# Notebook: redesigning a nanobody against a DUF4911 domain protein

The target is a DUF4911 domain-containing protein from Caldisphaera, and the binder is a nanobody (VHH). Nothing described here was made or tested in a laboratory; structures and binding effects alike are computed predictions.

Target sequence: MQHKKLYRIYFTEFNDENFENIVKILKDKYNSQVNVIKSNVIDEFRAIELYLDSDSYLGEIKNLITSLTSSQYVRVDFIDTTR

Starting binder sequence: QVQLQESGGGLVQAGGSLRLSCAASGNTSNILPMGWYRQAPGKERELVASIQLNGKADYADSVKGRFTISRDNAKNTVYLQMNSLKPEDTAVYYCAAYVVLFGPSPSVPYREYVYWGQGTQVTVSS

A model of the two together, with the target as the first chain:
């Protein structure tokens, strides 16, 4: 019953320190487990998994990430794991 | 699927210039970095220049100051301006596009793939 709604957050970020700050901001804001998936091919491509308790976060997550990176590429997917 | 078409190769005298172009077509919305590689006979394929989606470029030491990579994201096209060409620049030049392929699966979030062009010959005569 805890956080069962999976969000996958994808963006380009060229600075590792800024990426680490973004991860910290997500952990603090959502008080949730944040999982980082590291790309071995495209260093600037960042992937984060975040579990939350509802399906209402897509827009706010996308806006937040867009504000924290200068990225021209931000994508947020919602995956319903309860199927 | 992404298709890459190079153009602009040819024969040129040392000190001359060429401009290579590479147009991407197909499912281009998830192309991130693009680049140029080259392979001379008997040698391994090597990175010449790469350019990130935001326009930031990186170059092999052997071409810095002589080659310039650029991209037009609206046309999904990457360019390589090659100046002050040397015989050692003789090679087949390949365009590369790095893409992310998303799957709607809890177990496999995405895959990375590199698409290659067919190559264009650059020959620099002494």
């Amino acid at each position: 019953m805890q956080h069962k709604k999976l969000y996958r957050i994808y963006f380009t970020e060229f600075n590792d320190e800024n990426f680490e700050n973004i991860v910290k901001i997500l952990k603090d804001k959502y008080n949730s487990q944040v999982n980082v998936i590291k790309s071995n091919v495209i260093d600037e491509f960042r992937a984060i998994e975040l579990y939350l308790d509802s399906d209402s976060y897509l827009g706010e997550i996308k806006n937040l990430i867009t504000s924290l990176t200068s990225s021209q590429y931000v994508r947020v997917d919602f995956i319903d794991t309860t199927r | 699927q992404v298709q890459l078409q190079e153009s602009g190769g040819g024969l040129v005298q040392a000190g001359g210039s060429l401009r290579l172009s590479c147009a991407a077509s197909g499912n281009t919305s998830n192309i991130l970095p693009m680049g140029w590689y080259r392979q001379a006979p008997g040698k391994e394929r090597e990175l010449v220049a790469s350019i990130q989606l935001n326009g930031k470029a990186d170059y092999a030491d052997s071409v810095k100051g002589r080659f310039t990579i650029s991209r037009d994201n609206a046309k999904n096209t990457v360019y390589l301006q090659m100046n002050s060409l040397k015989p050692e620049d003789t090679a087949v030049y390949y365009c590369a596009a790095y893409v992310v392929l998303f799957g709607p699966s809890p177990s496999v979030p995405y895959r990375e793939y590199v698409y290659w062009g067919q190559g264009t010959q650059v020959t620099v005569s002494s």

Residues are numbered sequentially along each chain, not by an antibody scheme.

## The site

The modelled site on the target is a strand surface bordered by loops. Its strands offer aromatic residues (Y10, F45, Y73), aliphatic ones (L6, I37, I79) and basic ones (R8, R75). The neighboring loops add F14, S39, V41, I42 and the acidic E44.

In the starting design, binder CDR1 placed L32 against T12, I42, F45 and Y73, with P33 on I42 and N30 hydrogen-bonded to Y73. In CDR2, Q52 and N54 lay near F14. CDR3 covered the most ground: F102 sat among Y10, F45, Y73 and R75, Y110 lay over Y10, I37 and F45, and E112 hydrogen-bonded to S39. The backbones of S105 and P106 bonded to R8, and that of P109 to Y10.

Each design below is compared with the parent, meaning the best design up to that point.

## P33R/P104N

With P33R/P104N in place, the binder was predicted to outperform the parent, here the starting design. In CDR1, P33 had rested on target I42; R33 instead formed a salt bridge with E44. In CDR3, P104 had no steady contact, and N104 only came near I79. The new charge pairing plausibly helped, though the two replacements were not separated. Both were carried forward.

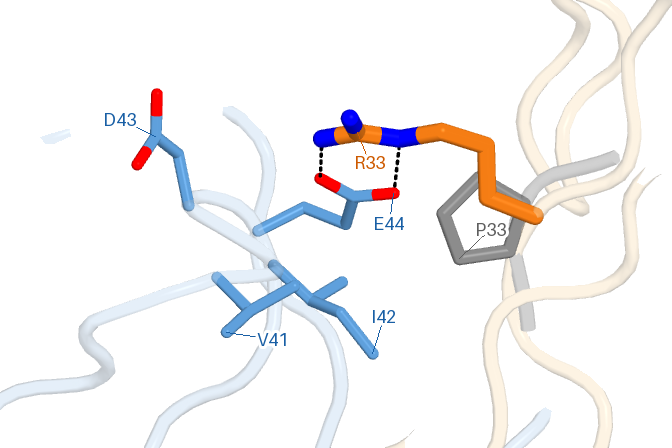
Close-up of P33R, with the old side chain in gray, the new one in orange and target residues V41, I42, D43 and E44 in blue. Only one of the repeated predictions is pictured each time, with dashes for its possible hydrogen bonds; a bond that most other predictions lack is treated as absent in the text.

## L32I/R33K

Here's my read on L32I/R33K: probably a large loss in predicted affinity. In the parent, L32 filled a pocket formed by target T12, I42, F45 and Y73, while R33 paired with E44. Both replacements were conservative, keeping a greasy residue and a positive charge. The model found no reliable placement for the new side chains, so the contacts cannot explain the drop. The parent stayed.

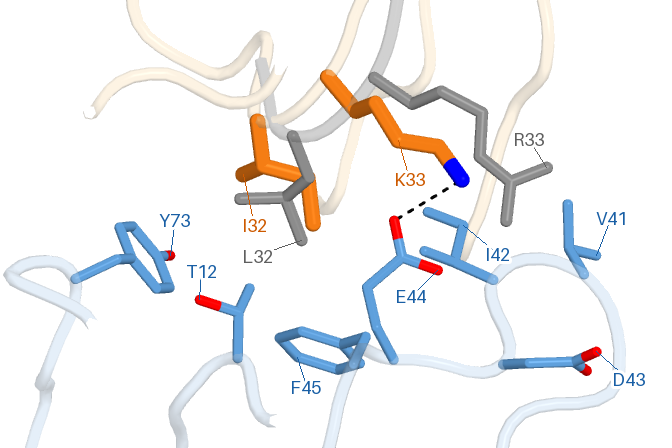
Close-up of L32I and R33K with target residues T12, V41, I42, D43, E44, F45 and Y73.

## L32Q

Predicted binding with L32Q worsened greatly. This single replacement put a polar side chain where L32 had lain against T12, I42, F45 and Y73, and Q32 kept only a marginal contact with F45. The hydrogen bond from binder N30 to Y73 also disappeared. Probably a polar amide is a poor match for this largely greasy pocket. The parent was unchanged.

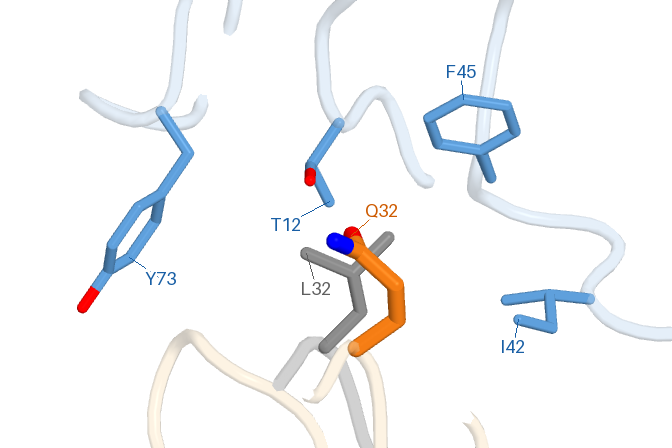
Close-up of L32Q with target residues T12, I42, F45 and Y73.

## L53N/V114A

The L53N/V114A variant showed much reduced predicted binding to the target. L53, in CDR2, had lain against Y73; N53 merely approached T12. V114, near the end of CDR3, had been only loosely near V41, and A114 lost even that. The N30 bond to Y73 went too, as did E112's bonds to the backbone of V41 and I42. Less greasy surface at position 53 may be part of the cause, but the pair leaves the blame shared. The parent stayed.

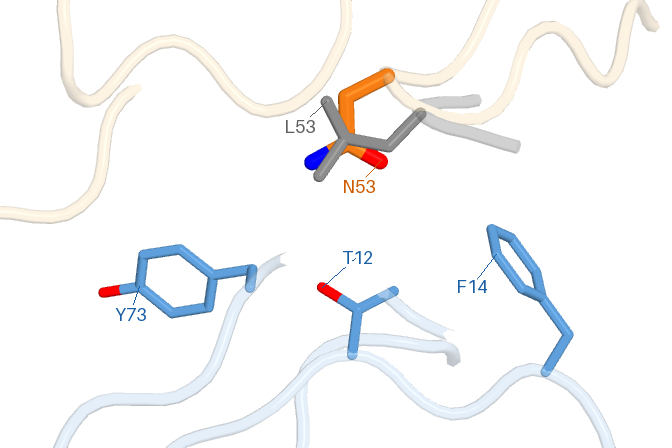
Close-up of L53N with target residues T12, F14 and Y73.

## S107D

With S107D in place, the binder was predicted to match the parent. Position 107, in CDR3, sat at the fringe of target R8 before and after the replacement. The added negative charge formed no salt bridge with that arginine, which probably explains the small effect. Q52 lost its contact with F14, without a visible penalty. The parent was kept.

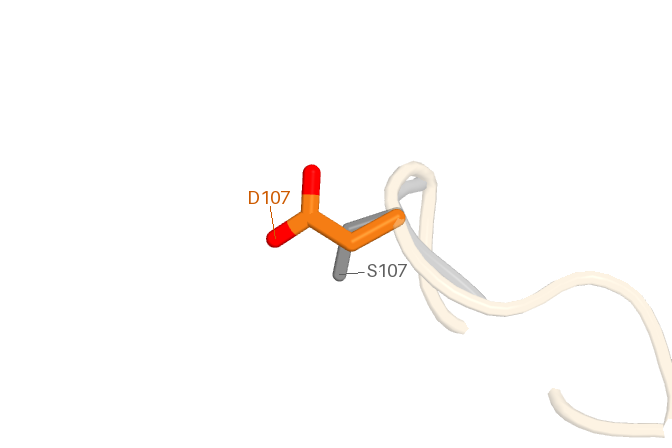
Close-up of S107D, where no target residue is close enough to be drawn.

## F102L

Here's my read on F102L: probably a gain in affinity, as modelled. In the parent, F102 of CDR3 touched target Y10, F45, Y73 and R75. The smaller L102 kept Y10 and R75 but gave up F45 and Y73. On contacts alone this looks like a step down, so they don't explain the prediction. What can be said is that an aromatic ring was not required here. L102 joined the parent.

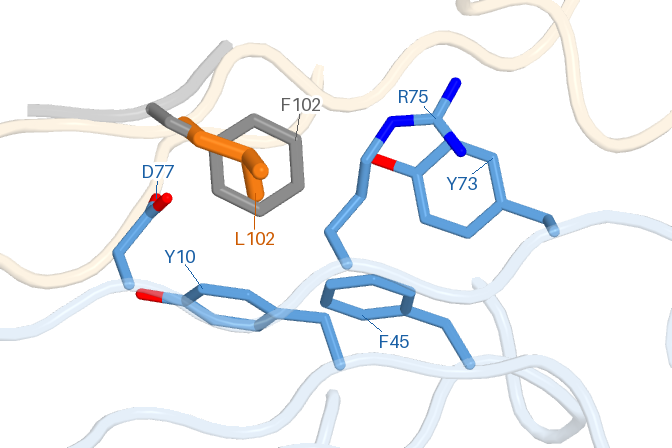
Close-up of F102L with target residues Y10, F45, Y73, R75 and D77.

## L102F/E112D

Predicted binding with L102F/E112D worsened. F102 recovered its contacts with F45 and Y73 while keeping Y10 and R75. D112 still bonded to S39 and touched V41, but the bond from E112 to the backbone of I42 was gone. The shorter acid probably reached less far, though the return of phenylalanine may have contributed as well. The parent, with L102 and E112, stayed.

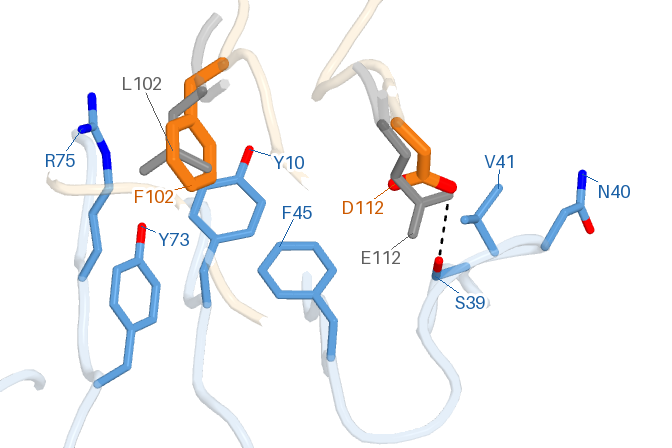
Close-up of L102F and E112D with target residues Y10, S39, N40, V41, F45, Y73 and R75.

## R33Q

The R33Q variant showed much reduced predicted binding to the target. R33 had formed a salt bridge with E44 and lain against I42; Q33 was left with a marginal contact to E44. Q52 regained F14, which evidently did not compensate. Since this replacement was made alone, it points to position 33 directly: the loss of positive charge beside a glutamate is the likely reason. R33 was kept.

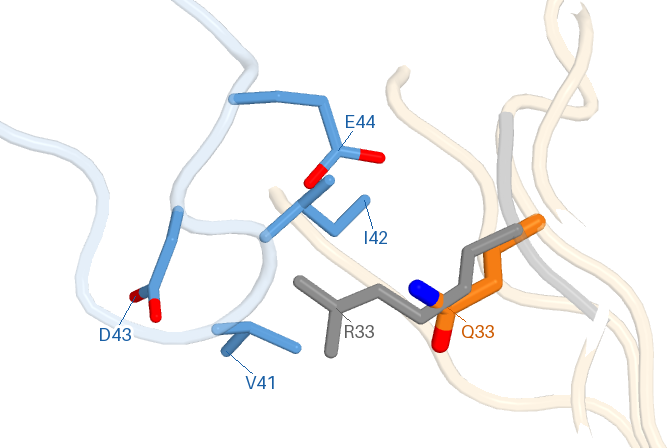
Close-up of R33Q with target residues V41, I42, D43 and E44.

## Q52A/E112F

With Q52A/E112F in place, the binder was predicted to outperform the parent. In CDR2, Q52 had touched E44, whereas A52 settled on F14. In CDR3, E112 gave up its hydrogen bonds to S39 and the backbone of I42, and F112 lay over S39, V41, I42 and F45 instead. Burying a greasy ring among greasy neighbors is a plausible gain, but the replacements were tested together. Both entered the parent.

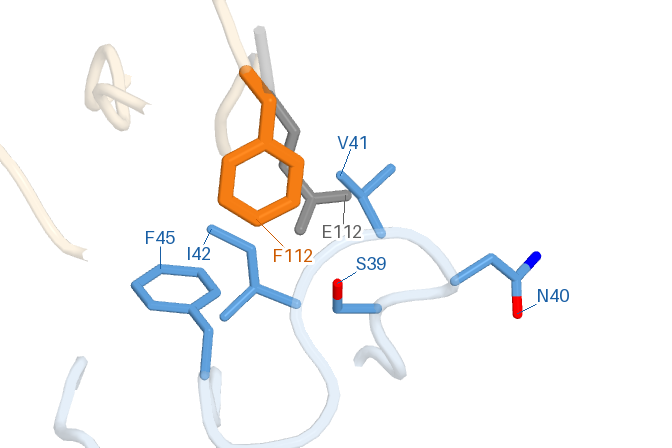
Close-up of E112F with target residues S39, N40, V41, I42 and F45.

## R33M/G103D

Here's my read on R33M/G103D: probably a loss in predicted affinity. R33 had its salt bridge with E44, while M33 found no steady contact. In CDR3, G103 had sat at the edge of R8, Y10 and I79, and D103 had no steady contact either. P106 also came away from I79. Losing the charge at position 33 is a likely contributor, but the effect of D103 was not isolated. The parent stayed.

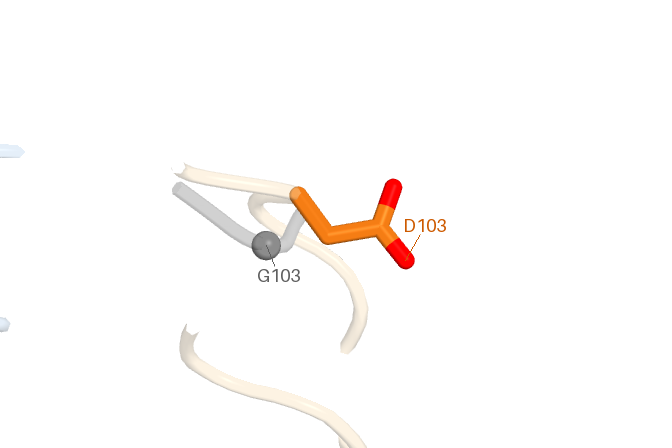
Close-up of G103D, where no target residue is close enough to be drawn.

## A52T/P106G

Predicted binding with A52T/P106G worsened. T52 still rested on F14, as A52 had. In CDR3, the backbone at position 106 kept its hydrogen bond to R8, but G106, having no side chain, lost the contact P106 had made with I79. That missing greasy surface may account for the drop, though T52 cannot be cleared. The parent stayed.

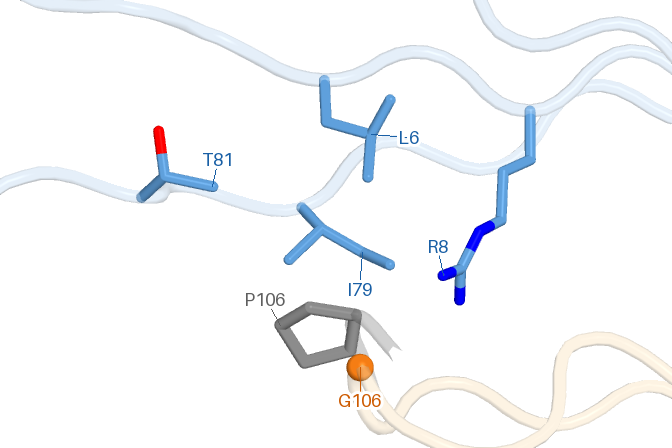
Close-up of P106G with target residues L6, R8, I79 and T81.

## S105V/F112V

The S105V/F112V variant showed essentially unchanged predicted binding to the target. Position 105 kept its backbone hydrogen bond to R8. V112 held on to V41 and I42 but no longer reached S39 or F45. Y110, meanwhile, bonded to the backbone of S39. A smaller greasy residue probably suits position 112 well enough, although compensation between the two replacements can't be excluded. The parent was kept.

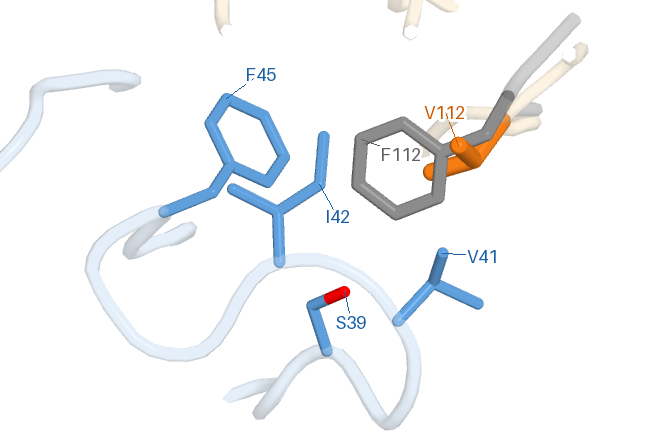
Close-up of F112V with target residues S39, V41, I42 and F45.

## N30L/Y98V

With N30L/Y98V in place, the binder was predicted to underperform the parent. In CDR1, N30 had both touched and hydrogen-bonded to Y73; L30 had no steady contact. In CDR3, V98 stayed on I42, as Y98 had. The backbone bond from S29 to R75 was also lost. Leucine cannot replace asparagine's side-chain hydrogen bond, a likely contributor, but Y98V may have mattered too. The parent stayed.

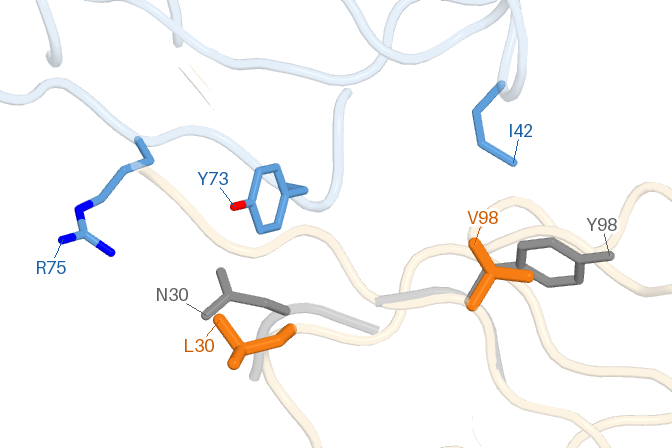
Close-up of Y98V and N30L with target residues I42, Y73 and R75.

## N54S/V100Y

Here's my read on N54S/V100Y: probably a large loss in predicted affinity. In CDR2, N54 had lain on F14, which S54 only grazed. In CDR3, V100 had rested on F45 and Y73; Y100 left Y73, touched S39, I42 and F45, and hydrogen-bonded to S39 and the backbone of I42. Nearby, L32 lost I42 and N30 came off Y73. The bulkier tyrosine may have disturbed its neighbors, but the pair was not separated. The parent stayed.

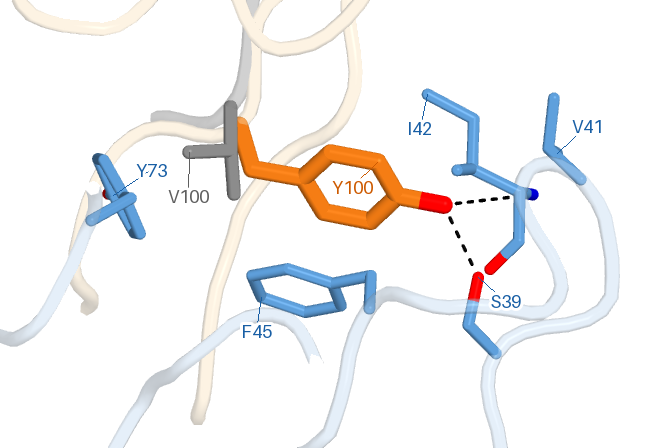
Close-up of V100Y with target residues S39, V41, I42, F45 and Y73.

## S107G/Y110F

Predicted binding with S107G/Y110F held about level. G107 stayed at the margin of R8, just as S107 had. F110 kept I37, F45 and A47, traded Y10 for S39, and had no hydroxyl. The aromatic ring probably supplies most of what position 110 contributes. The parent was kept.

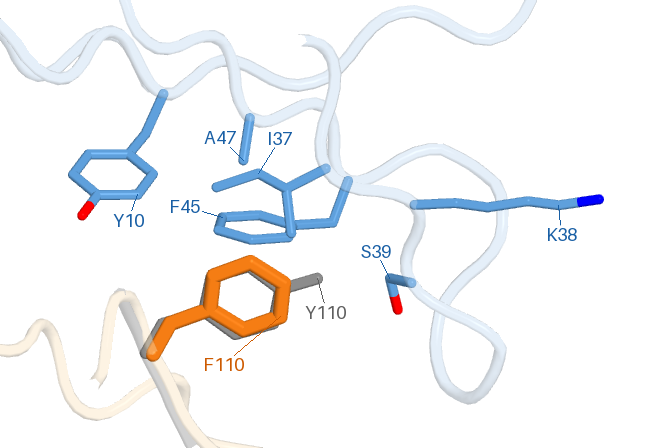
Close-up of Y110F with target residues Y10, I37, K38, S39, F45 and A47.

## R33P/L53E

The R33P/L53E variant showed much reduced predicted binding to the target. P33 returned to I42 and gave up the salt bridge with E44. In CDR2, L53 had only skirted Q72 and Y73; E53 gained hydrogen bonds to T12 and S71, yet it also sat near E44, a like charge. Removing a positive charge and adding a negative one beside a glutamate is a plausible double cost. The parent stayed.

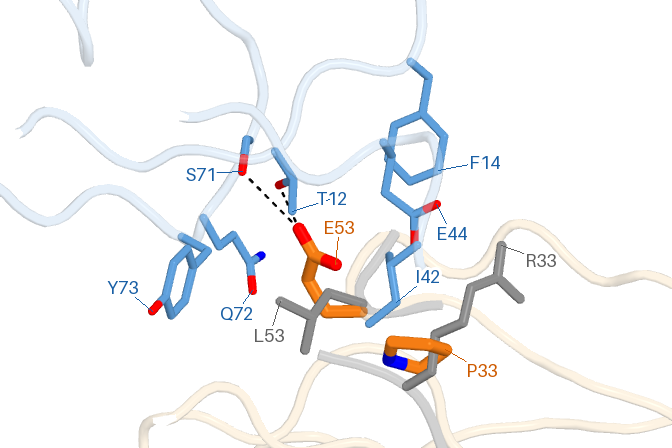
Close-up of L53E and R33P with target residues T12, F14, I42, E44, S71, Q72 and Y73.

## S105Q

With S105Q in place, the binder was predicted to match the parent. The contact at this CDR3 position was a backbone hydrogen bond to R8, and it survived the replacement. Since the side chain doesn't make that bond, its identity probably matters little. The parent was kept.

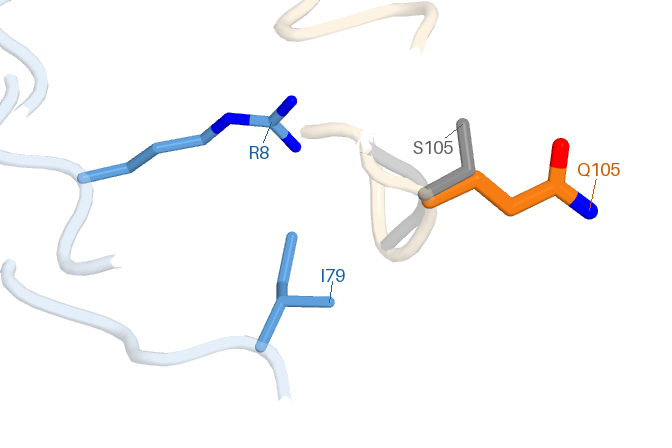
Close-up of S105Q with target residues R8 and I79.

## V108L

Here's my read on V108L: probably no real difference in predicted affinity. Both V108 and L108, in CDR3, lay at the outskirts of R8. One greasy side chain gave way to another with little of the target nearby, which likely explains the flat result. The parent was kept.

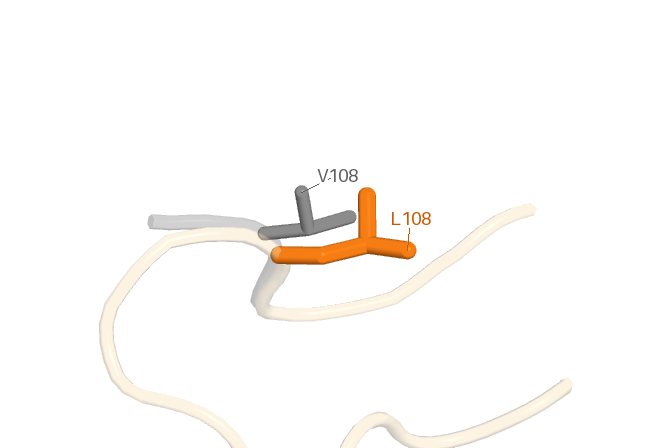
Close-up of V108L, where no target residue is close enough to be drawn.

## F112I

Predicted binding with F112I held about level. I112 kept V41 and I42 but let go of S39 and F45, much as V112 had. Made alone, this replacement suggests that greasy character, not an aromatic ring, is what position 112 needs. The parent was kept.

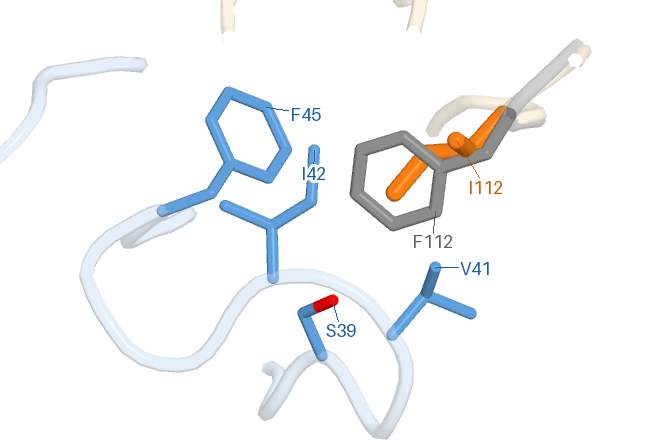
Close-up of F112I with target residues S39, V41, I42 and F45.

## The final design

The best design carried P33R, P104N, F102L, Q52A and E112F, and was predicted to bind far better than the starting nanobody. The model was confident in its interface.

Final binder sequence: QVQLQESGGGLVQAGGSLRLSCAASGNTSNILRMGWYRQAPGKERELVASIALNGKADYADSVKGRFTISRDNAKNTVYLQMNSLKPEDTAVYYCAAYVVLLGNSPSVPYRFYVYWGQGTQVTVSS

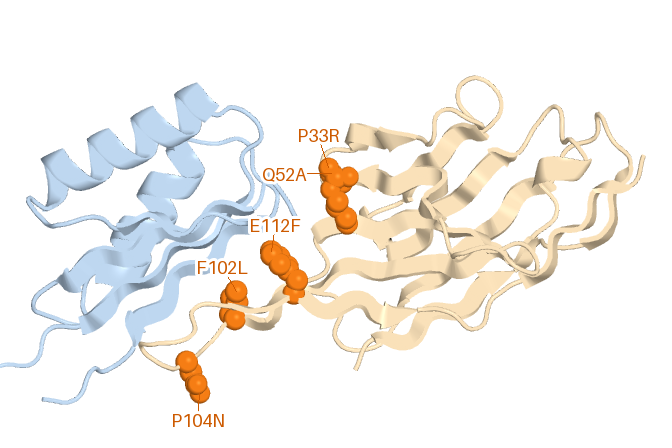
The whole final complex, with the target in pale blue, the binder in pale orange and the side chains that differ from the start as orange spheres.

## What this target wants from a binder

The predictions favor a greasy core with a well-placed positive charge at its edge. Position 33 calls for arginine facing target E44. Glutamine alone was predicted to be much worse, and every other replacement of R33 came in a pair that also fell. Lysine is no proven substitute, although its test was clouded by L32I.

Position 32 favors leucine against I42, F45 and Y73; a polar glutamine there is best avoided. Position 112, facing V41 and I42, favors a greasy side chain, and phenylalanine and isoleucine looked interchangeable. Position 102 favored leucine over phenylalanine, for reasons the contacts don't reveal. Position 110 appears to need an aromatic ring over I37, F45 and A47, with or without the hydroxyl.

Other lessons are more tentative, because the replacements came in pairs. It seems prudent to keep N30 near Y73, P106 against I79, V100 on F45 and Y73, and leucine at position 53, and to avoid an acid near E44. Alanine at position 52 sat in a better design, but its own share is unknown.

Positions 105, 107 and 108 tolerated change. At 105, the backbone bond to R8 does the work, so the side chain there looks free to serve other needs.